Tuning a nanobody against a helix-turn-helix regulator

The target was a helix-turn-helix transcriptional regulator from Actinomycetes, possibly just one domain of it: MADEEAPWTVVEVARRLGVTEATVRSYRWRGVLPPASYIGRTPVWDPSIIEEWIRSRPGRGAGGGPKRRG

The starting nanobody was: EVQLQESGGGLVQAGGSLRLSCAASGRTSSISEMGWFRQAPGKEREFVAEIHLSDGSTYYADSVKGRFTISRDNAKNTVYLQMNSLKPEDTAVYYCAAMARGPGQTIYWGQGTQVTVSS

Predicted starting complex, target first:
Amino acid sequence: MADEEAPWTVVEVARRLGVTEATVRSYRWRGVLPPASYIGRTPVWDPSIIEEWIRSRPGRGAGGGPKRRG
Amino acid sequence: EVQLQESGGGLVQAGGSLRLSCAASGRTSSISEMGWFRQAPGKEREFVAEIHLSDGSTYYADSVKGRFTISRDNAKNTVYLQMNSLKPEDTAVYYCAAMARGPGQTIYWGQGTQVTVSS
Repeated sequence: MADEEAPWTVVEVARRLGVTEATVRSYRWRGVLPPASYIGRTPVWDPSIIEEWIRSRPGRGAGGGPKRRG
Repeated sequence: EVQLQESGGGLVQAGGSLRLSCAASGRTSSISEMGWFRQAPGKEREFVAEIHLSDGSTYYADSVKGRFTISRDNAKNTVYLQMNSLKPEDTAVYYCAAMARGPGQTIYWGQGTQVTVSS
């Protein structure tokens, strides 16, 4: 069986991006993040959607910050 | 189709309190969350607090935890921000925001209310 990734809350998204939770909430309110799904009342994101969003972000090398080694 | 009207701003001395209100009107049945942002001169608009209308869950920026409380009126599409122990650094225009469900989600902003905290 394929492993299923647990959905991410604001806490996990903040950890992945290296920012505060307040910054993630600001991103969400400003329409910067992909729309959340919900588990009950908690906004969540599929980790793969966040990873794809990171790869497609203009002007930020998030996750690839130390990408220049040579 | 959603309109937000902030009120309750003003001038207050440090250590004082103010209560902001935000009334939502229009097509409000899809609003799932409401929140407050603030913007000081020369700075970016920053997140202050949000409340989830389905269960009343609240979240705050670290700079306001323990001093500010977001709440709502169950019978109305109105949220409040109780601001206690105000500091000069809380001086800003405060904006109400609402998030409505739908394809891609829609976010509405108020026009803002000025809060000035004098030392």

Residues are numbered sequentially along each chain, without an antibody scheme. The target's site comprised a helical face carrying A22, R25, S26, R28, W29 and R30, together with Y38 on a strand and loop residues including P35 and R41. Every structure and outcome here was computed, and nothing was measured at the bench.

At the start, the binder's F37, F47, A97, M99 and I107 surrounded target W29. Binder E33, E50 and D55 formed salt bridges with target R28, R25 and R41, respectively. Each design was made from, and compared with, the best one so far, called the template.

The first design changed E to S at position 33 and E to D at position 50. Predicted binding was greatly reduced, and no reliable pose emerged. Besides their salt bridges, both glutamates had rested against target W29, with E33 hydrogen bonding to target Y38 and E50 to W29 itself. Serine lacks the charge and aspartate has less reach, so either mutation could have been responsible.

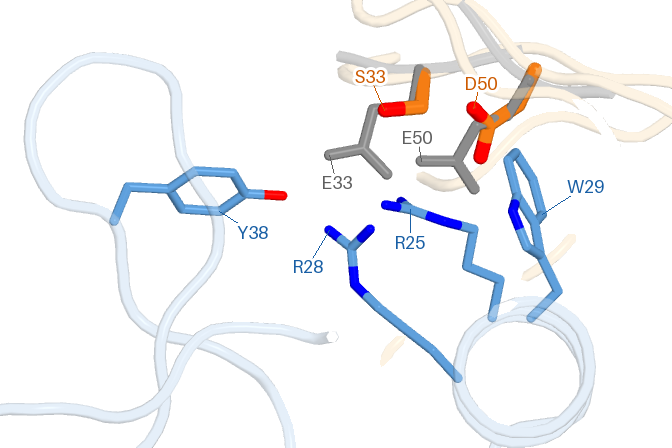
E to S at position 33 and E to D at position 50 on the template's pose, with old side chains gray, new ones orange, and target R25, R28, W29 and Y38 blue. Each close-up shows one of several predicted models, with close polar atoms joined by dashes; the text follows the consensus of the predictions, so the two can differ.

Next came E to V at position 50 with S to E at position 54, a large predicted loss. The binder could not be placed with confidence. Valine cannot reproduce the salt bridge to target R25, and an acid at position 54, where serine had touched target R41, evidently did not compensate.

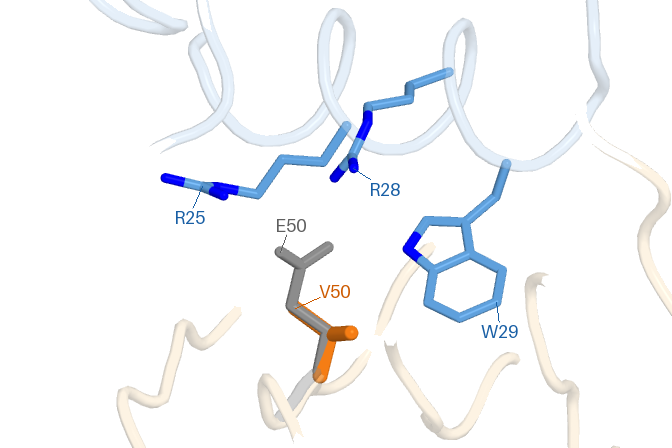
E to V at position 50, laid onto the template's pose beside target R25, R28 and W29.

Combining E to A at position 33 with G to S at position 104 was predicted to be harmful, and left the pose uncertain. Binder G104 had made no consistent contact, so the likelier cause was removing the acid that paired with target R28.

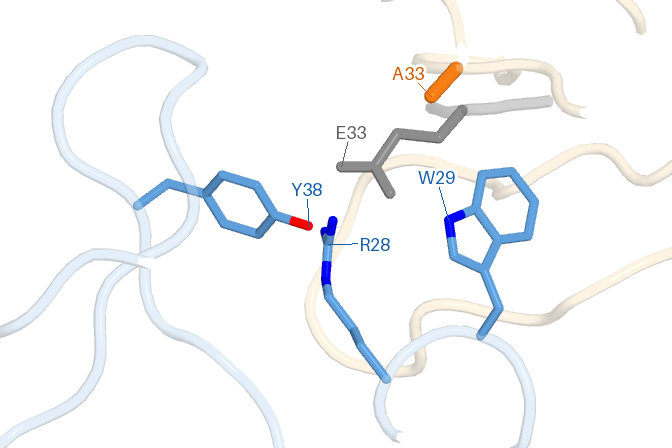
E to A at position 33, with target R28, W29 and Y38.

With M to W at position 34 and D to W at position 55, predicted binding was essentially unchanged, and the template stayed. Position 34 only grazed target W29 with either side chain. Binder W55 gave up the salt bridge and packing with target R41, while binder E50 gained packing on target R25. The bridge from position 55 therefore looked dispensable.

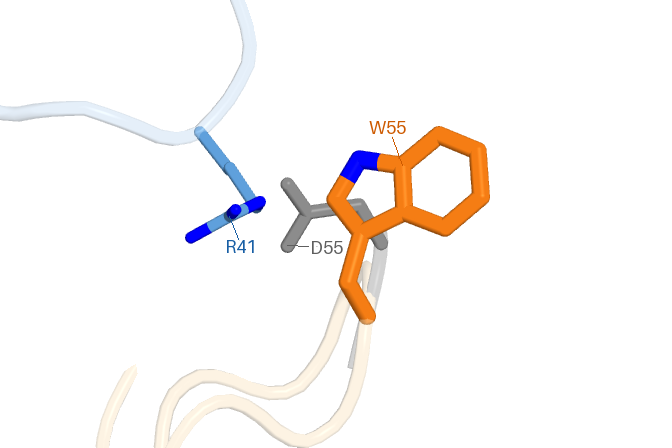
D to W at position 55, with target R41.

Another design paired G to L at position 35 with G to S at position 104. The modelled interaction got much weaker, with no trustworthy pose. Binder G35 had lightly touched target W29, and a leucine there may have filled space that the indole ring needed.

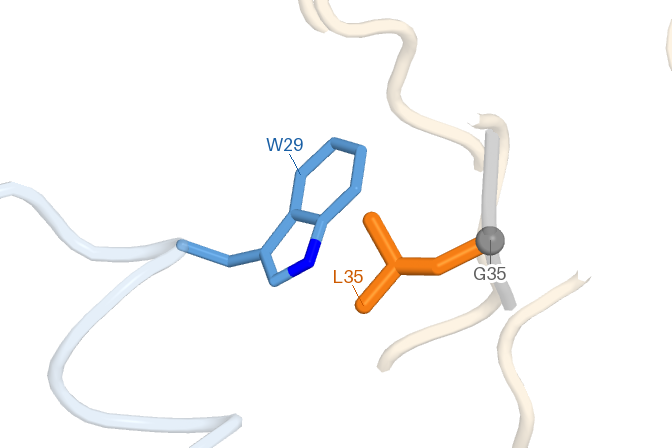
G to L at position 35, with target W29.

G to L at position 35 was then tried with Y to W at position 59, and the predicted effect was strongly negative. Binder Y59 had lain against target R25, but without a dependable pose the effect of tryptophan was unclear. Suspicion fell on the leucine shared with the previous design.

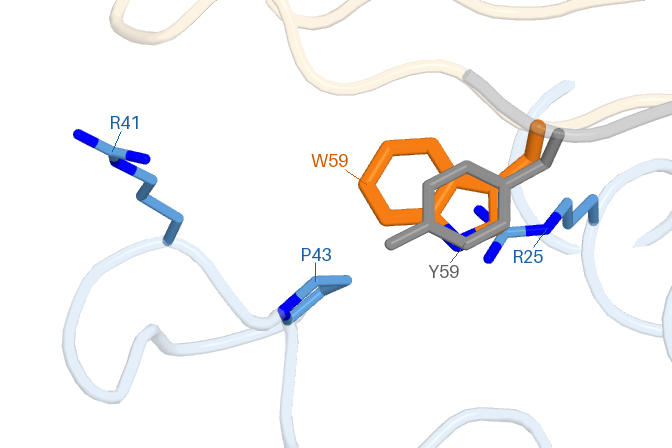
Y to W at position 59, with target R25, R41 and P43.

Changing H to D at position 52 and S to A at position 54 improved predicted binding. In CDR2, H52 had touched target P43, whereas D52 packed against target R41 and formed a salt bridge with it. A54 kept serine's contact with that arginine. Binder D55 lost its own bridge, E33 lost its hydrogen bond to target Y38, and binder R101 came near the like charge of R41. Position 52 was plausibly a better place for an acid, though the mutations were not separated. Both entered the template.

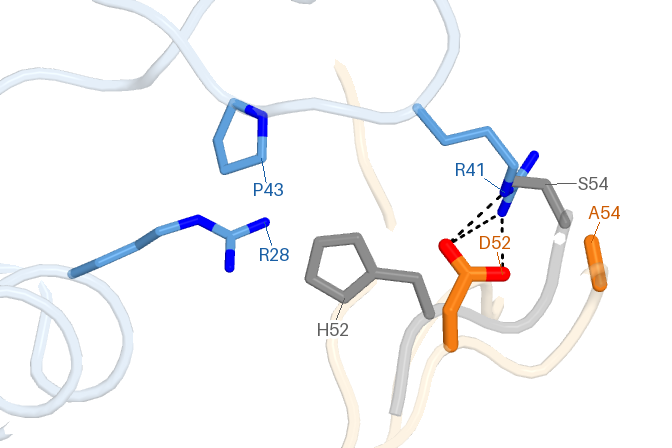
H to D at position 52 and S to A at position 54, with target R28, R41 and P43.

On this template, D to N at position 52 with D to K at position 55 gave a predicted loss. N52 traded the salt bridge for a hydrogen bond to the backbone of target R41. K55 lay against R41 and hydrogen bonded to target T42, and binder S32 and E33 gained hydrogen bonds to target Y38. These additions apparently could not offset removing two acids and setting a positive charge beside an arginine.

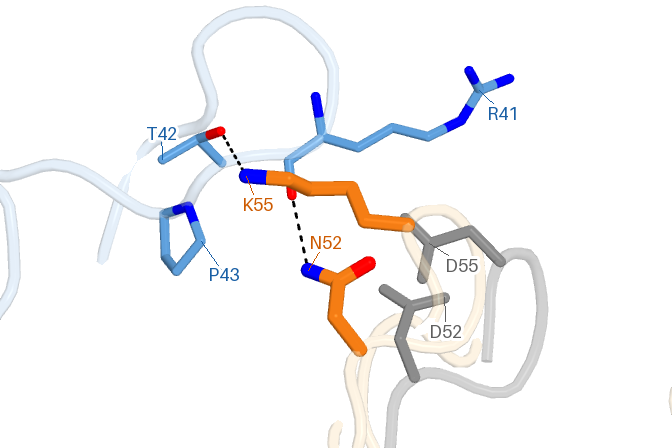
D to N at position 52 and D to K at position 55, with target R41, T42 and P43.

G to K at position 35 plus I to K at position 107 was predicted to be very harmful. No credible pose remained. Both original residues had bordered target W29, so long, charged side chains probably suited that largely nonpolar pocket poorly.

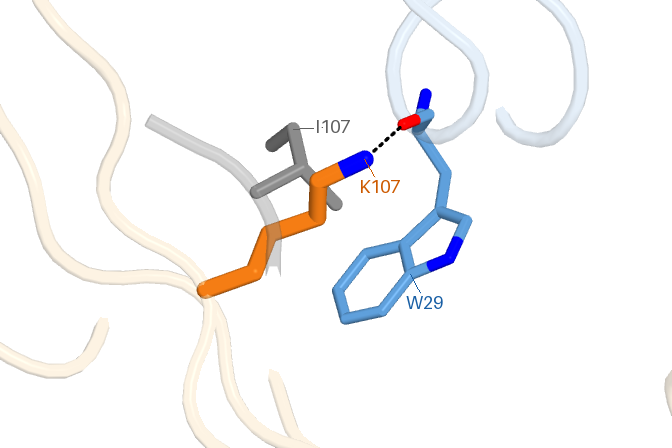
I to K at position 107, with target W29.

After R to L at position 101 and I to M at position 107, the modelled interaction got weaker. In CDR3, R101 had packed against target Y38 and R41 and hydrogen bonded to the R41 backbone, while leucine held no lasting contact. M107 still met target W29, though binder E50 stopped packing there. The arginine's contacts may have been worth more than its charge repulsion cost.

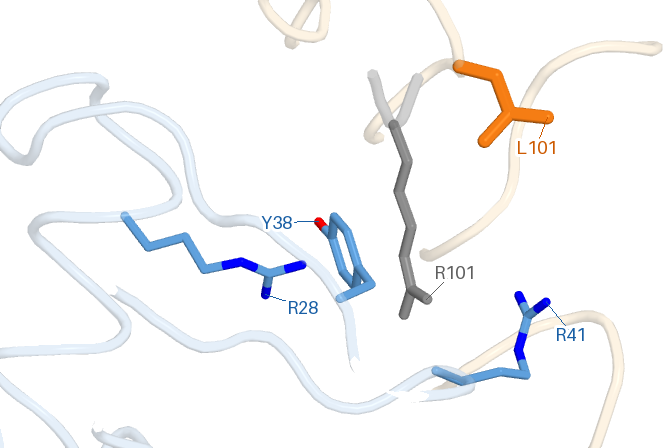
R to L at position 101, with target R28, Y38 and R41.

G to T at position 102 together with P to T at position 103 was predicted to be harmless, but brought no clear gain and was not kept. The proline had only brushed target P35, and neither threonine engaged the target steadily, suggesting a tolerant stretch of CDR3.

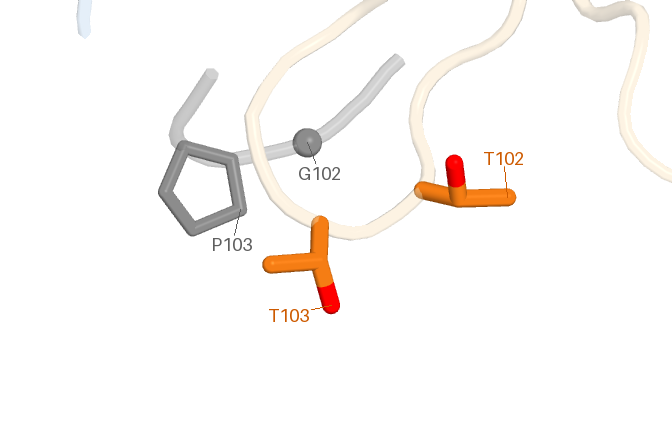
G to T at position 102 and P to T at position 103, with the template laid onto the new pose and no target residue near enough to draw.

For E to P at position 33 with R to K at position 101, the predicted loss was large and the pose unresolved. Proline removed the acid facing target R28 and may have distorted the CDR1 backbone. Lysine may also have disrupted the arginine's contacts with target Y38 and R41.

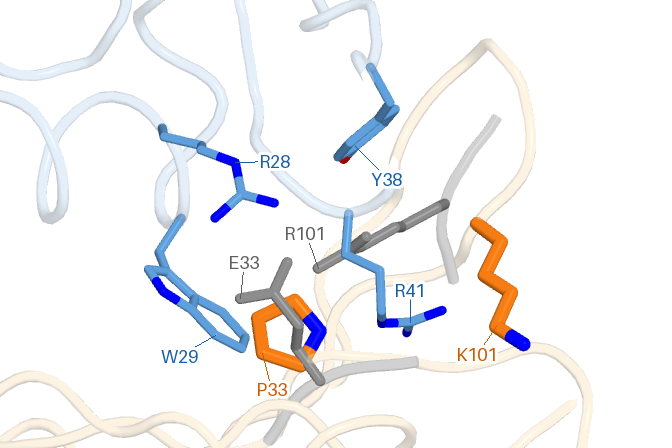
E to P at position 33 and R to K at position 101 on the template's pose, with target R28, W29, Y38 and R41.

Pairing Y to I at position 59 with R to K at position 101 reduced predicted binding. I59 still touched target R25, and K101 kept target Y38 but lost R41. Binder F47 came off target W29, while binder E44 and E50 gained salt bridges to target R30 and R28, respectively. Lysine perhaps could not replace arginine's flat, hydrogen-bonding guanidinium group, although position 59 may have contributed.

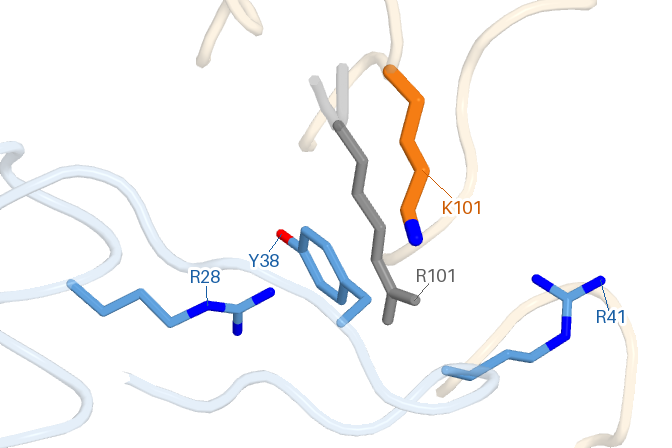
R to K at position 101, with target R28, Y38 and R41.

E to L at position 50 with Q to P at position 105 had a strongly negative predicted effect, leaving no convincing pose. Leucine could not pair with target R25 as glutamate had. Binder Q105 had also touched target P35 and hydrogen bonded to Y38, so both mutations were suspects.

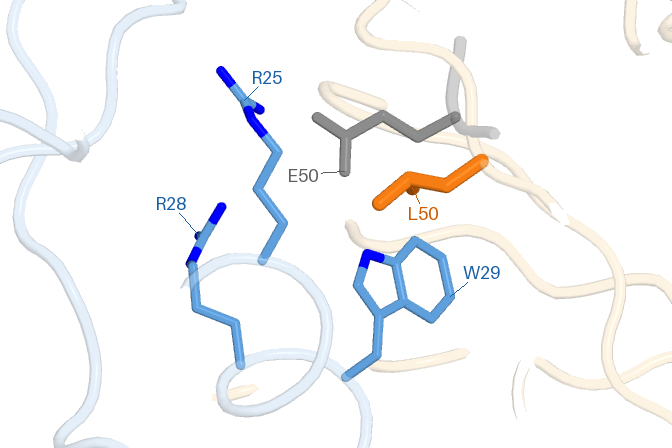
E to L at position 50, with target R25, R28 and W29.

S to E at position 32 with A to E at position 100 produced a predicted gain, and both were carried forward. Where serine had scarcely reached target R41, E32 formed a salt bridge. Position 100 made no consistent contact before or after. The bridge was the visible explanation, though extra negative charge near this basic site may also have helped.

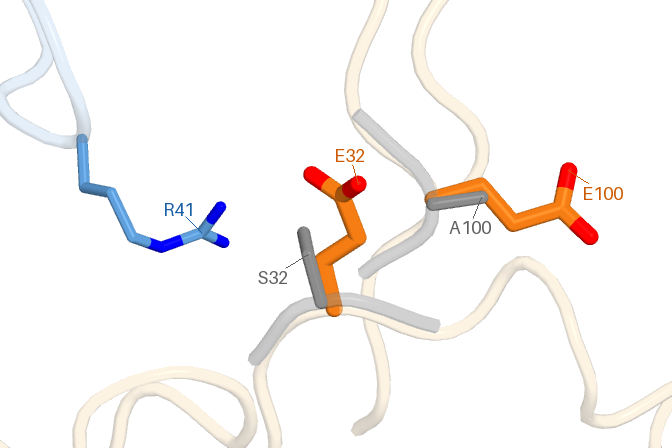
S to E at position 32 and A to E at position 100, with target R41.

With M to G at position 34 and S to V at position 57, the modelled interaction got stronger, and both joined the template. Position 34 still only skimmed target W29, and position 57 had no stable contact either way, so the contacts did not explain the gain.

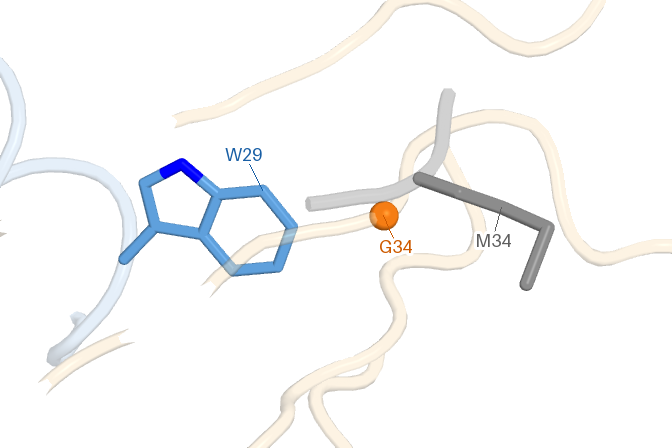
M to G at position 34, with target W29.

That design was the best overall, carrying E32, G34, D52, A54, V57 and E100, with a confidently modelled interface and predicted binding far better than at the start: EVQLQESGGGLVQAGGSLRLSCAASGRTSSIEEGGWFRQAPGKEREFVAEIDLADGVTYYADSVKGRFTISRDNAKNTVYLQMNSLKPEDTAVYYCAAMERGPGQTIYWGQGTQVTVSS

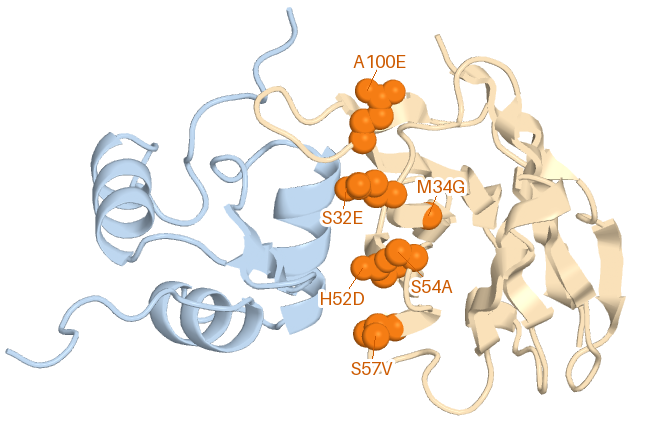
The final complex, with the target pale blue, the binder pale orange and side chains that differ from the start as orange spheres.

For this target, the predictions favored an aromatic and nonpolar pocket around its W29, built from binder F37, F47, A97, M99 and I107, with glycine kept at position 35. Around it they favored acids facing the target's arginines: binder E33 for R28, E50 for R25 and D52 for R41. Binder E32 may have helped too, though its bridge was not among the final contacts. Arginine seemed preferable at binder position 101, against target Y38 and R41, while positions 34, 55, 102 and 103 tolerated change.

Because mutations came in pairs, these assignments remain inferences. The predictions argued against shortening or neutralizing the acids at positions 33, 50 and 52, replacing binder R101, adding bulk at position 35, or putting lysine into the tryptophan's pocket.